The binder covered a largely hydrophobic surface of an Ohr family peroxiredoxin from Lysobacter gilvus, formed by helices together with neighbouring strands and loops. All structures and binding effects described here were predicted rather than measured, so they may be mistaken.

Target sequence: MKESPKILFTGKTHTVVKGGEHGNVDLNLSSPNAPGRVIADVEPHPLAEQLFAGAWSACYITALGIAASKKKVKLPDDLSVDIQVDVAQSGAAWVLQAKFDIRMPGVPQDVAEKIAQIGHETCPYSKAVHGNVDVAVNVVTS

Starting minibinder, 81 residues: SNDDDDKDMIKFFEKLFKKIAKFFGADEDEMVKLAVDYAEDLKNGKMTVSEVYKELKKITGDVALALSVLSMAVLIKRLSQ

The two are predicted to dock like this:
Amino acid sequence: MKESPKILFTGKTHTVVKGGEHGNVDLNLSSPNAPGRVIADVEPHPLAEQLFAGAWSACYITALGIAASKKKVKLPDDLSVDIQVDVAQSGAAWVLQAKFDIRMPGVPQDVAEKIAQIGHETCPYSKAVHGNVDVAVNVVTS
Amino acid sequence: SNDDDDKDMIKFFEKLFKKIAKFFGADEDEMVKLAVDYAEDLKNGKMTVSEVYKELKKITGDVALALSVLSMAVLIKRLSQ
Repeated sequence: MKESPKILFTGKTHTVVKGGEHGNVDLNLSSPNAPGRVIADVEPHPLAEQLFAGAWSACYITALGIAASKKKVKLPDDLSVDIQVDVAQSGAAWVLQAKFDIRMPGVPQDVAEKIAQIGHETCPYSKAVHGNVDVAVNVVTS
Repeated sequence: SNDDDDKDMIKFFEKLFKKIAKFFGADEDEMVKLAVDYAEDLKNGKMTVSEVYKELKKITGDVALALSVLSMAVLIKRLSQ
């Protein structure tokens, strides 16, 4: 029976598509319900885990664009990705776990889930962490 | 102990960070060196997180890689105190 990991640090991000570069990362140390805050507002700790999640989110949103383009689907203007990254210990081992909440309003659920899956297969960050990080994915279209 | 746990945590993240850098086509050792150098600048108060991020965006040309290096720098700063 698997022991539940002891979570030591948690970082959360809320990322939206804005401007011309690979999305703007909107970091929030306290919760996803304070979107629009700039990086400077998220100092100090637990900033490392939030920055890790932010980097992953920036990479992933670009990958979603590629996946959607391949499937000839227009991503909604209010697309968002929330990532929570936990640094934890399971016995003596260090582990990471991540939870993705991906919001694609107006995209059919089965299409959105496929785009999200292709996003993880395309994103260099997701590929680099594969097999080392337990990732839970939730996709919301409403 | 906390010192051994901190060293193991840094090694775990460094290994993961190097894989990430490699997938972006970046030099792993150079990216680690940047993280270490900026961690010192953050620790000494010479730069803010925002200032380091802006410089890293210029250096790397990529938001995700810039944030990755910054994340590692902040981690190093946290664990060196």

At the start, the binder's first helix laid M9, F12, F13, L16, I20, F23 and F24 along a track from target W94 and L96, past F52, to Y125 and A128. Its fourth helix covered the target's A48 to C59 stretch. Each set of substitutions was made in the working design, meaning the best binder up to that point.

## Design 1

M9→F + F13→L + L16→E sent computed binding sharply down. The original side chains had covered target F9, W94, V87, L96, F52 and V129, and the variant could not be placed reliably. Putting a carboxylate against target F52 and V129 was a plausible cause, though it was not tested alone.

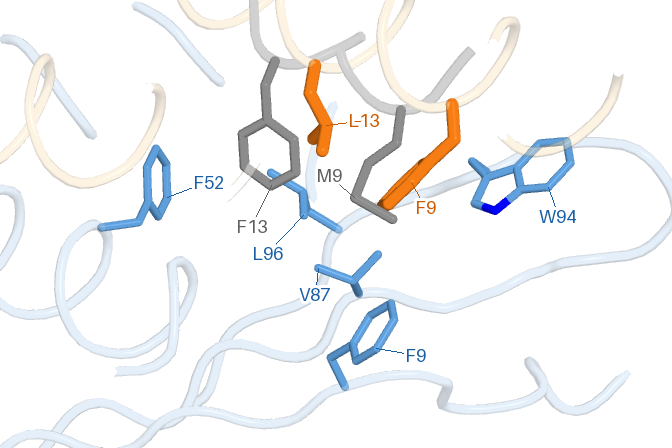
M9→F and F13→L, with old side chains gray and new ones orange, beside target F9, V87, W94 and L96 in blue. Throughout, dashed lines are the polar contacts of just the one model drawn; the text follows the consensus of the predictions, so the two can differ.

## Design 2

I20→W + Y53→W + V74→W scored far below the starting design. Binder I20 had nestled against target F52, Y125 and A128, and V74 against target A48 and L51, while Y53 only grazed target I39. No dependable binding mode emerged, perhaps because three indole rings added too much bulk.

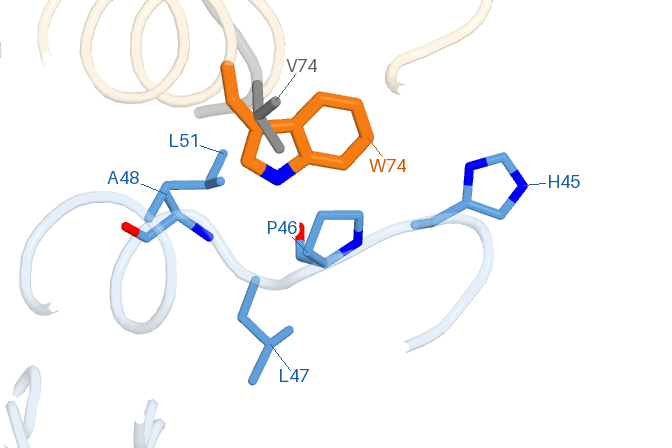
V74→W near target H45, A48 and L51.

## Design 3

With F12→Y, the modelled interface improved, and this became the working design. Tyrosine rested on target W94 and L96 just as phenylalanine had, so the contacts did not explain the gain. Several later models showed its hydroxyl hydrogen-bonding to the target L96 backbone, a possible contribution.

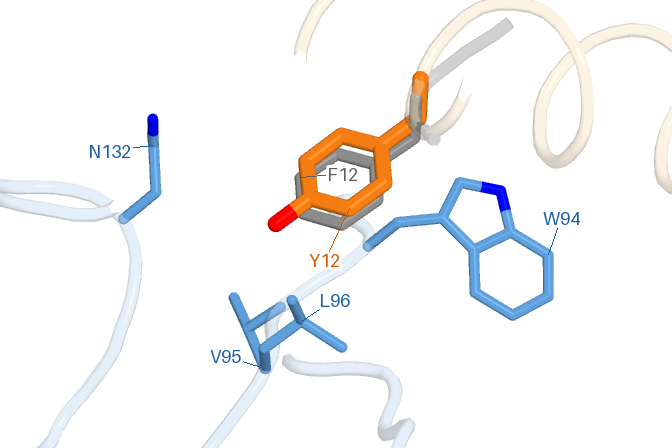
F12→Y beside target W94, L96 and N132.

## Design 4

Computed binding went far down with D5→N + L67→I + L70→F. Binder D5 had only brushed target W94, whereas L67 and L70 had sat on target A55 and L51. The variant's placement was uncertain; the reshaped hydrophobic side chains may have fitted that target helix poorly.

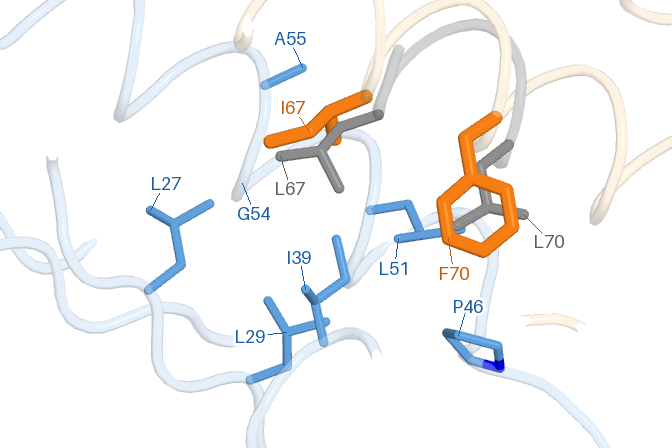
L67→I and L70→F near target L51, G54 and A55.

## Design 5

F13→N + K19→R + R78→K made the modelled interface deteriorate greatly. Arginine 19 kept the hydrogen bond to the target A128 backbone, but asparagine 13 abandoned target V87 and L96, and lysine 78 lost the salt bridge to target E49. Removing hydrophobic cover at position 13 probably contributed.

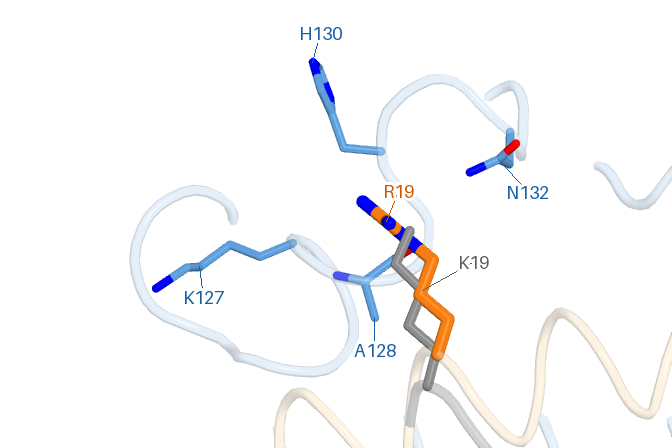
K19→R beside target K127, A128 and N132.

## Design 6

L75→I alone scored far below the working design. Both isomers touched target A48, and binder Y12 even gained a hydrogen bond to target L96, so the contacts left the drop unexplained. Isoleucine's β-branch may have suited this helical site less well.

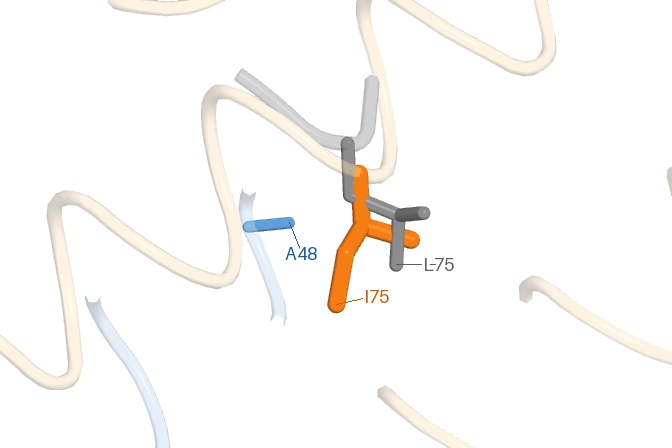
L75→I next to target A48.

## Design 7

V74→F left computed binding about level and was not kept. The ring retained target A48 and L51 and also reached H45 and P46, but binder L75 came off target A48. The gain and loss may have cancelled.

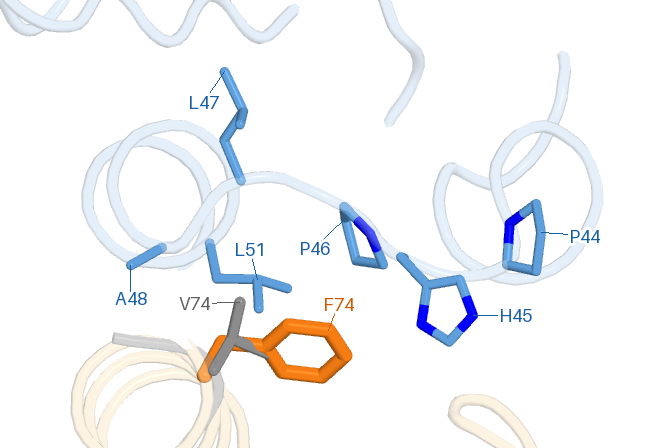
V74→F among target H45, P46, A48 and L51.

## Design 8

After A64→E, computed binding went steeply down. Alanine had sat against target C59; glutamate added target A58, while binder Y53 left target A40. Despite some new contacts elsewhere, the likely cost was forcing a larger, charged group against a nonpolar patch.

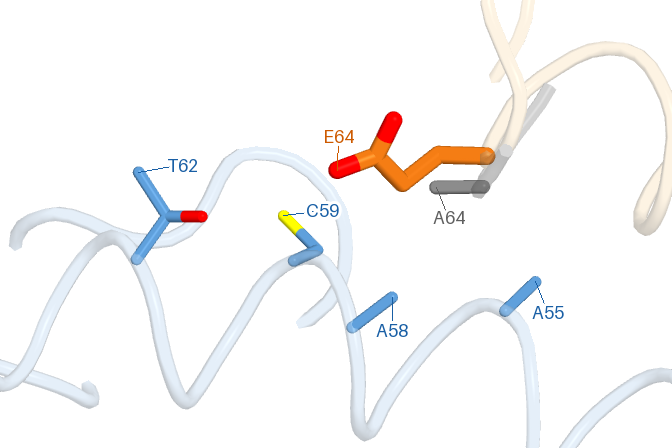
A64→E near target A58, C59 and T62.

## Design 9

I20→V + V49→I + L67→I scored far below the working design. The shorter valine 20 kept target Y125 but lost F52 and A128, and isoleucine 49 lost target A40. Isoleucine 67 spread onto target L27, L51 and G54, yet binder S71 and V74 lost packing against target F52 and A48, suggesting a poorer central fit.

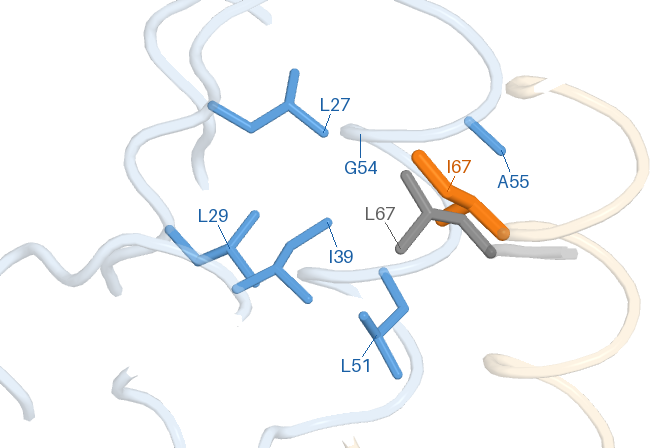
L67→I among target L27, L51, G54 and A55.

## Design 10

The modelled interface deteriorated severely with D5→N + Y12→I + L16→K, and no trustworthy pose remained. Binder Y12 had covered target W94 and L96, and L16 target F52 and V129. As in design 1, a charge at position 16 was a suspect, again confounded by its companions.

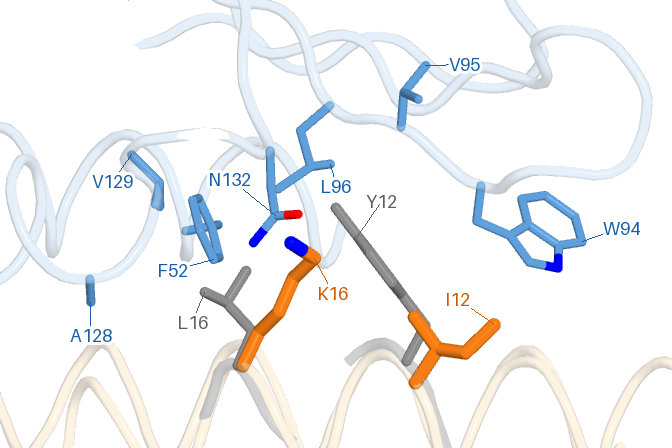
L16→K and Y12→I, laid onto the earlier design's pose, near target F52, W94, L96 and V129.

## Design 11

F23→E + V49→L + L67→A drove computed binding far down. Glutamate 23 gained a salt bridge to target K127, leucine 49 traded packing on target A40 and P46 for a backbone hydrogen bond to E43, and alanine 67 still met target A55. The polar gains apparently could not offset lost packing, which included binder S71 against target F52.

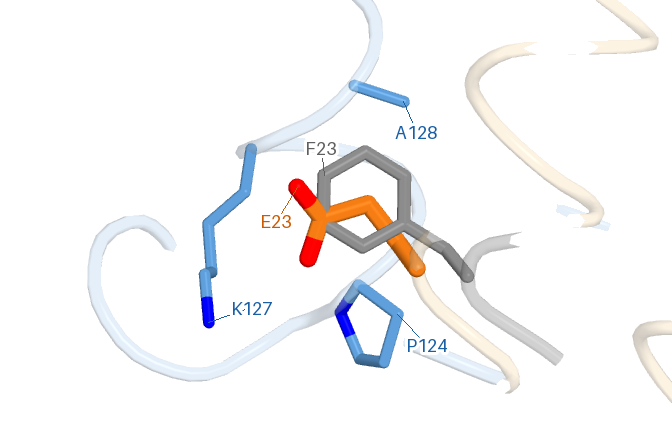
F23→E beside target P124, K127 and A128.

## Design 12

By itself, S71→G scored far below the working design. Serine had hydrogen-bonded to the target A48 backbone and fitted against L51 and F52; glycine hardly reached any of them. It probably left a gap, and may also have loosened the binder helix.

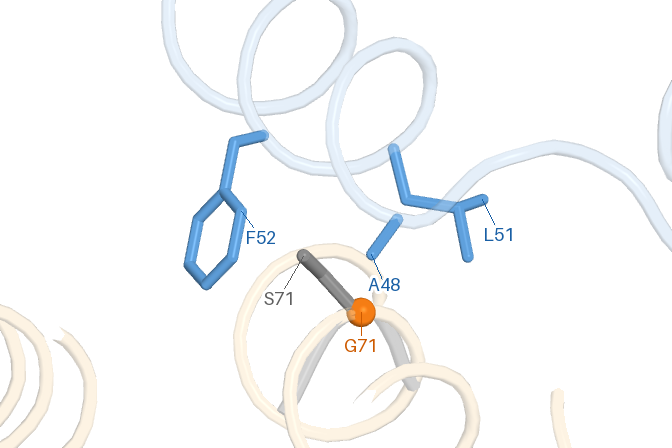
S71→G facing target A48, L51 and F52.

## Design 13

A64→Y + L67→F + L75→V brought a large deterioration in the modelled interface. These positions had met target C59, A55 and A48, and the variant found no reliable pose. Two new rings may have crowded the closely spaced helices, and position 75 was again β-branched.

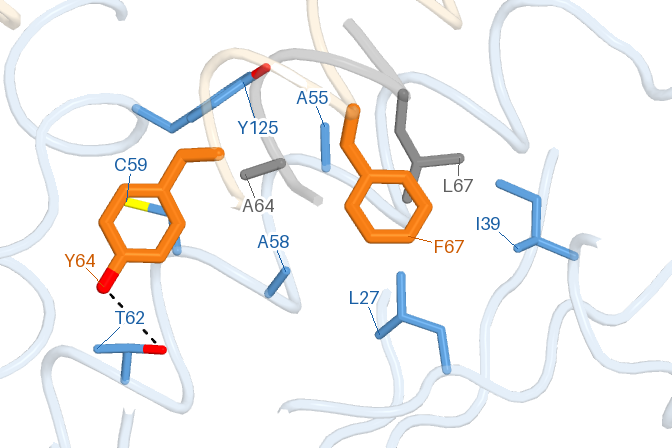
A64→Y and L67→F near target A55, C59 and Y125.

## Design 14

D8→S + F13→M + F17→Y scored above the working design and replaced it. Serine 8 turned a glancing contact with target W94 into a hydrogen bond. Methionine 13 kept target L96 and exchanged V87 for F52, which the previously unengaged position 17 now also reached. Binder Y12 bonded to the target L96 backbone too. Better burial of target F52 plausibly helped, but no substitution was isolated.

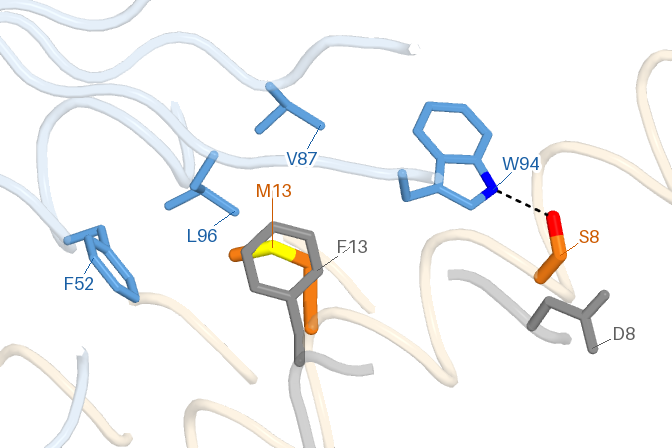
F13→M and D8→S with target F52, V87, W94 and L96.

## Design 15

D5→E made no appreciable difference to computed binding, so aspartate stayed. Either acid merely skimmed target W94, as expected for a peripheral position.

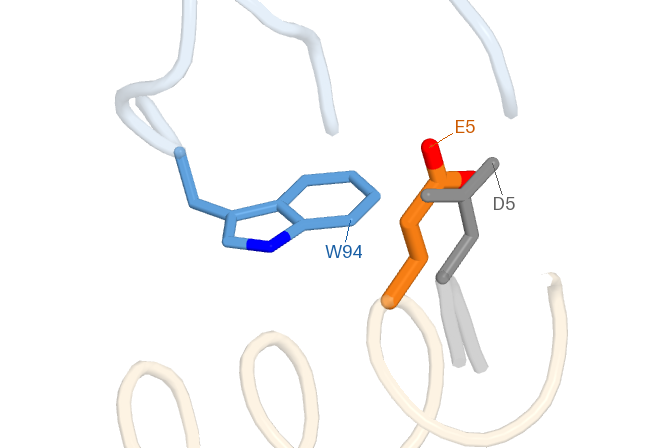
D5→E beside target W94.

## Design 16

Computed binding went up with M9→L + F23→A + K77→R, and all three were carried forward. Arginine 77 leaned on and hydrogen-bonded to target H45, which lysine had scarcely reached. Leucine 9 kept target W94 but released F9 and V87, while alanine 23 met target P124 instead of K127 and A128. The new bond may have helped, though the contributions could not be separated.

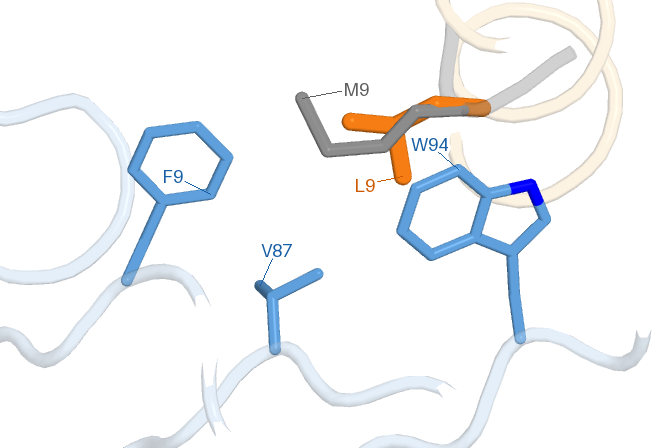
M9→L near target F9, V87 and W94.

## Design 17

L9→N + I20→K + R77→Q scored far below the new working design and could not be positioned with confidence. The replaced residues had engaged target W94, the F52/Y125/V129 cluster and H45, respectively. Burying lysine in that hydrophobic cluster seemed the likeliest liability.

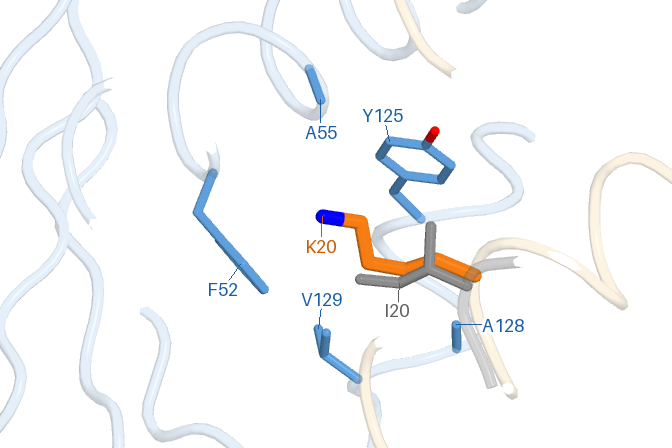
I20→K among target F52, Y125 and V129.

## Design 18

With Y12→L, computed binding held roughly steady, and tyrosine was retained. Leucine still covered target W94 and L96 but lost the hydrogen bonds to the L96 and N132 backbones. New bonds from binder D5 to target W94 and binder K15 to target N132 may have compensated.

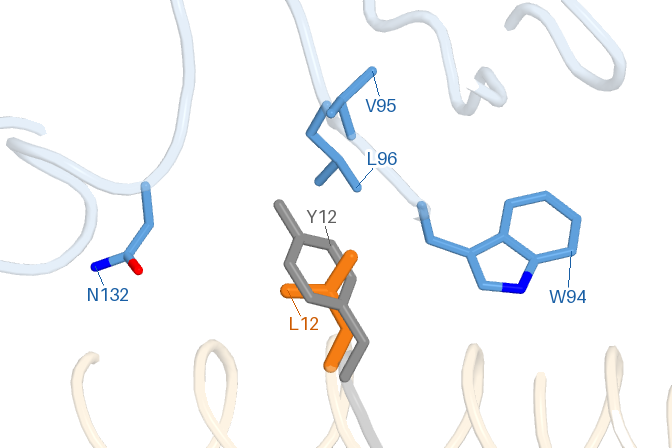
Y12→L beside target W94, L96 and N132.

## Design 19

L70→V + R77→L + R78→Q scored about even with the working design and was not adopted. Valine 70 stayed on target L51, and leucine 77 let go of target H45. Glutamine 78 gave up target F9 and the E49 salt bridge for contact with L47 and a hydrogen bond to the A48 backbone, suggesting that neither arginine was indispensable.

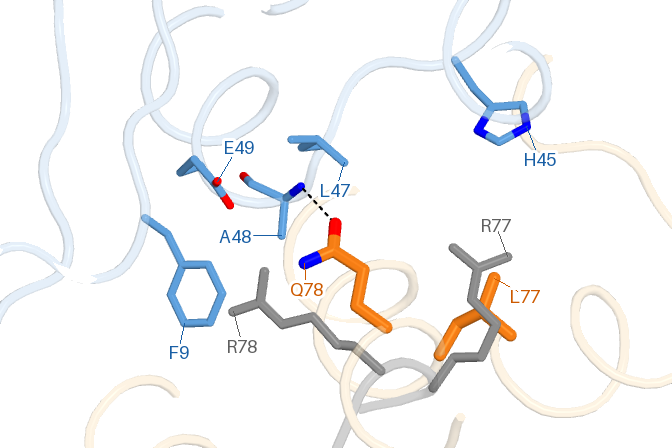
R78→Q and R77→L near target H45, L47, A48 and E49.

## Overall result

Design 16 was the best, with computed binding far above the start and a confidently modelled interface. It carried D8→S + M9→L + F12→Y + F13→M + F17→Y + F23→A + K77→R.

Final sequence: SNDDDDKSLIKYMEKLYKKIAKAFGADEDEMVKLAVDYAEDLKNGKMTVSEVYKELKKITGDVALALSVLSMAVLIRRLSQ

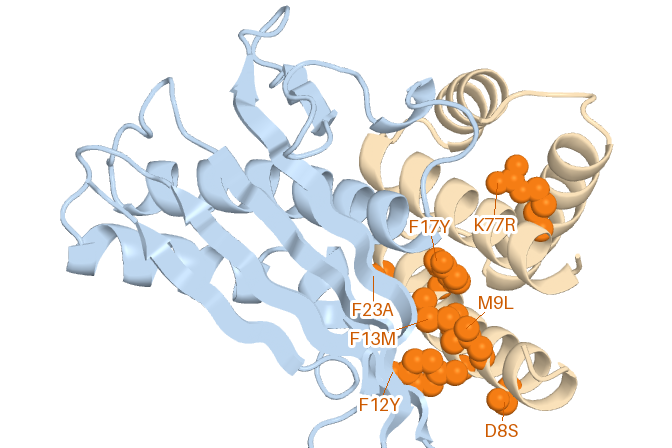
The final complex, with the target pale blue, the binder pale orange and side chains that differ from the start as orange spheres.

The predictions favored a hydrophobic face on the binder's first helix: L9 and Y12 on target W94, M13, Y17 and I20 around target F52, and F24 against target C59 and Y125. Tyrosine at 12 was the only gain traced to one substitution, although leucine later did about as well. On the fourth helix they favored a close fit, with small A64, hydrogen-bonding S71, leucine at 75 and, judging only from combined changes, leucine at 67.

The edges were more forgiving. Binder S8 and R77 supplied hydrogen bonds to target W94 and H45, and positions 5, 23, 70, 74, 77 and 78 each tolerated an alternative. The models argued against charge at 64, glycine at 71 and β-branching at 75, and, less directly, against polar or charged residues at 13, 16 and 20 or several bulky rings added together. Extra contacts alone did not reliably raise predicted binding.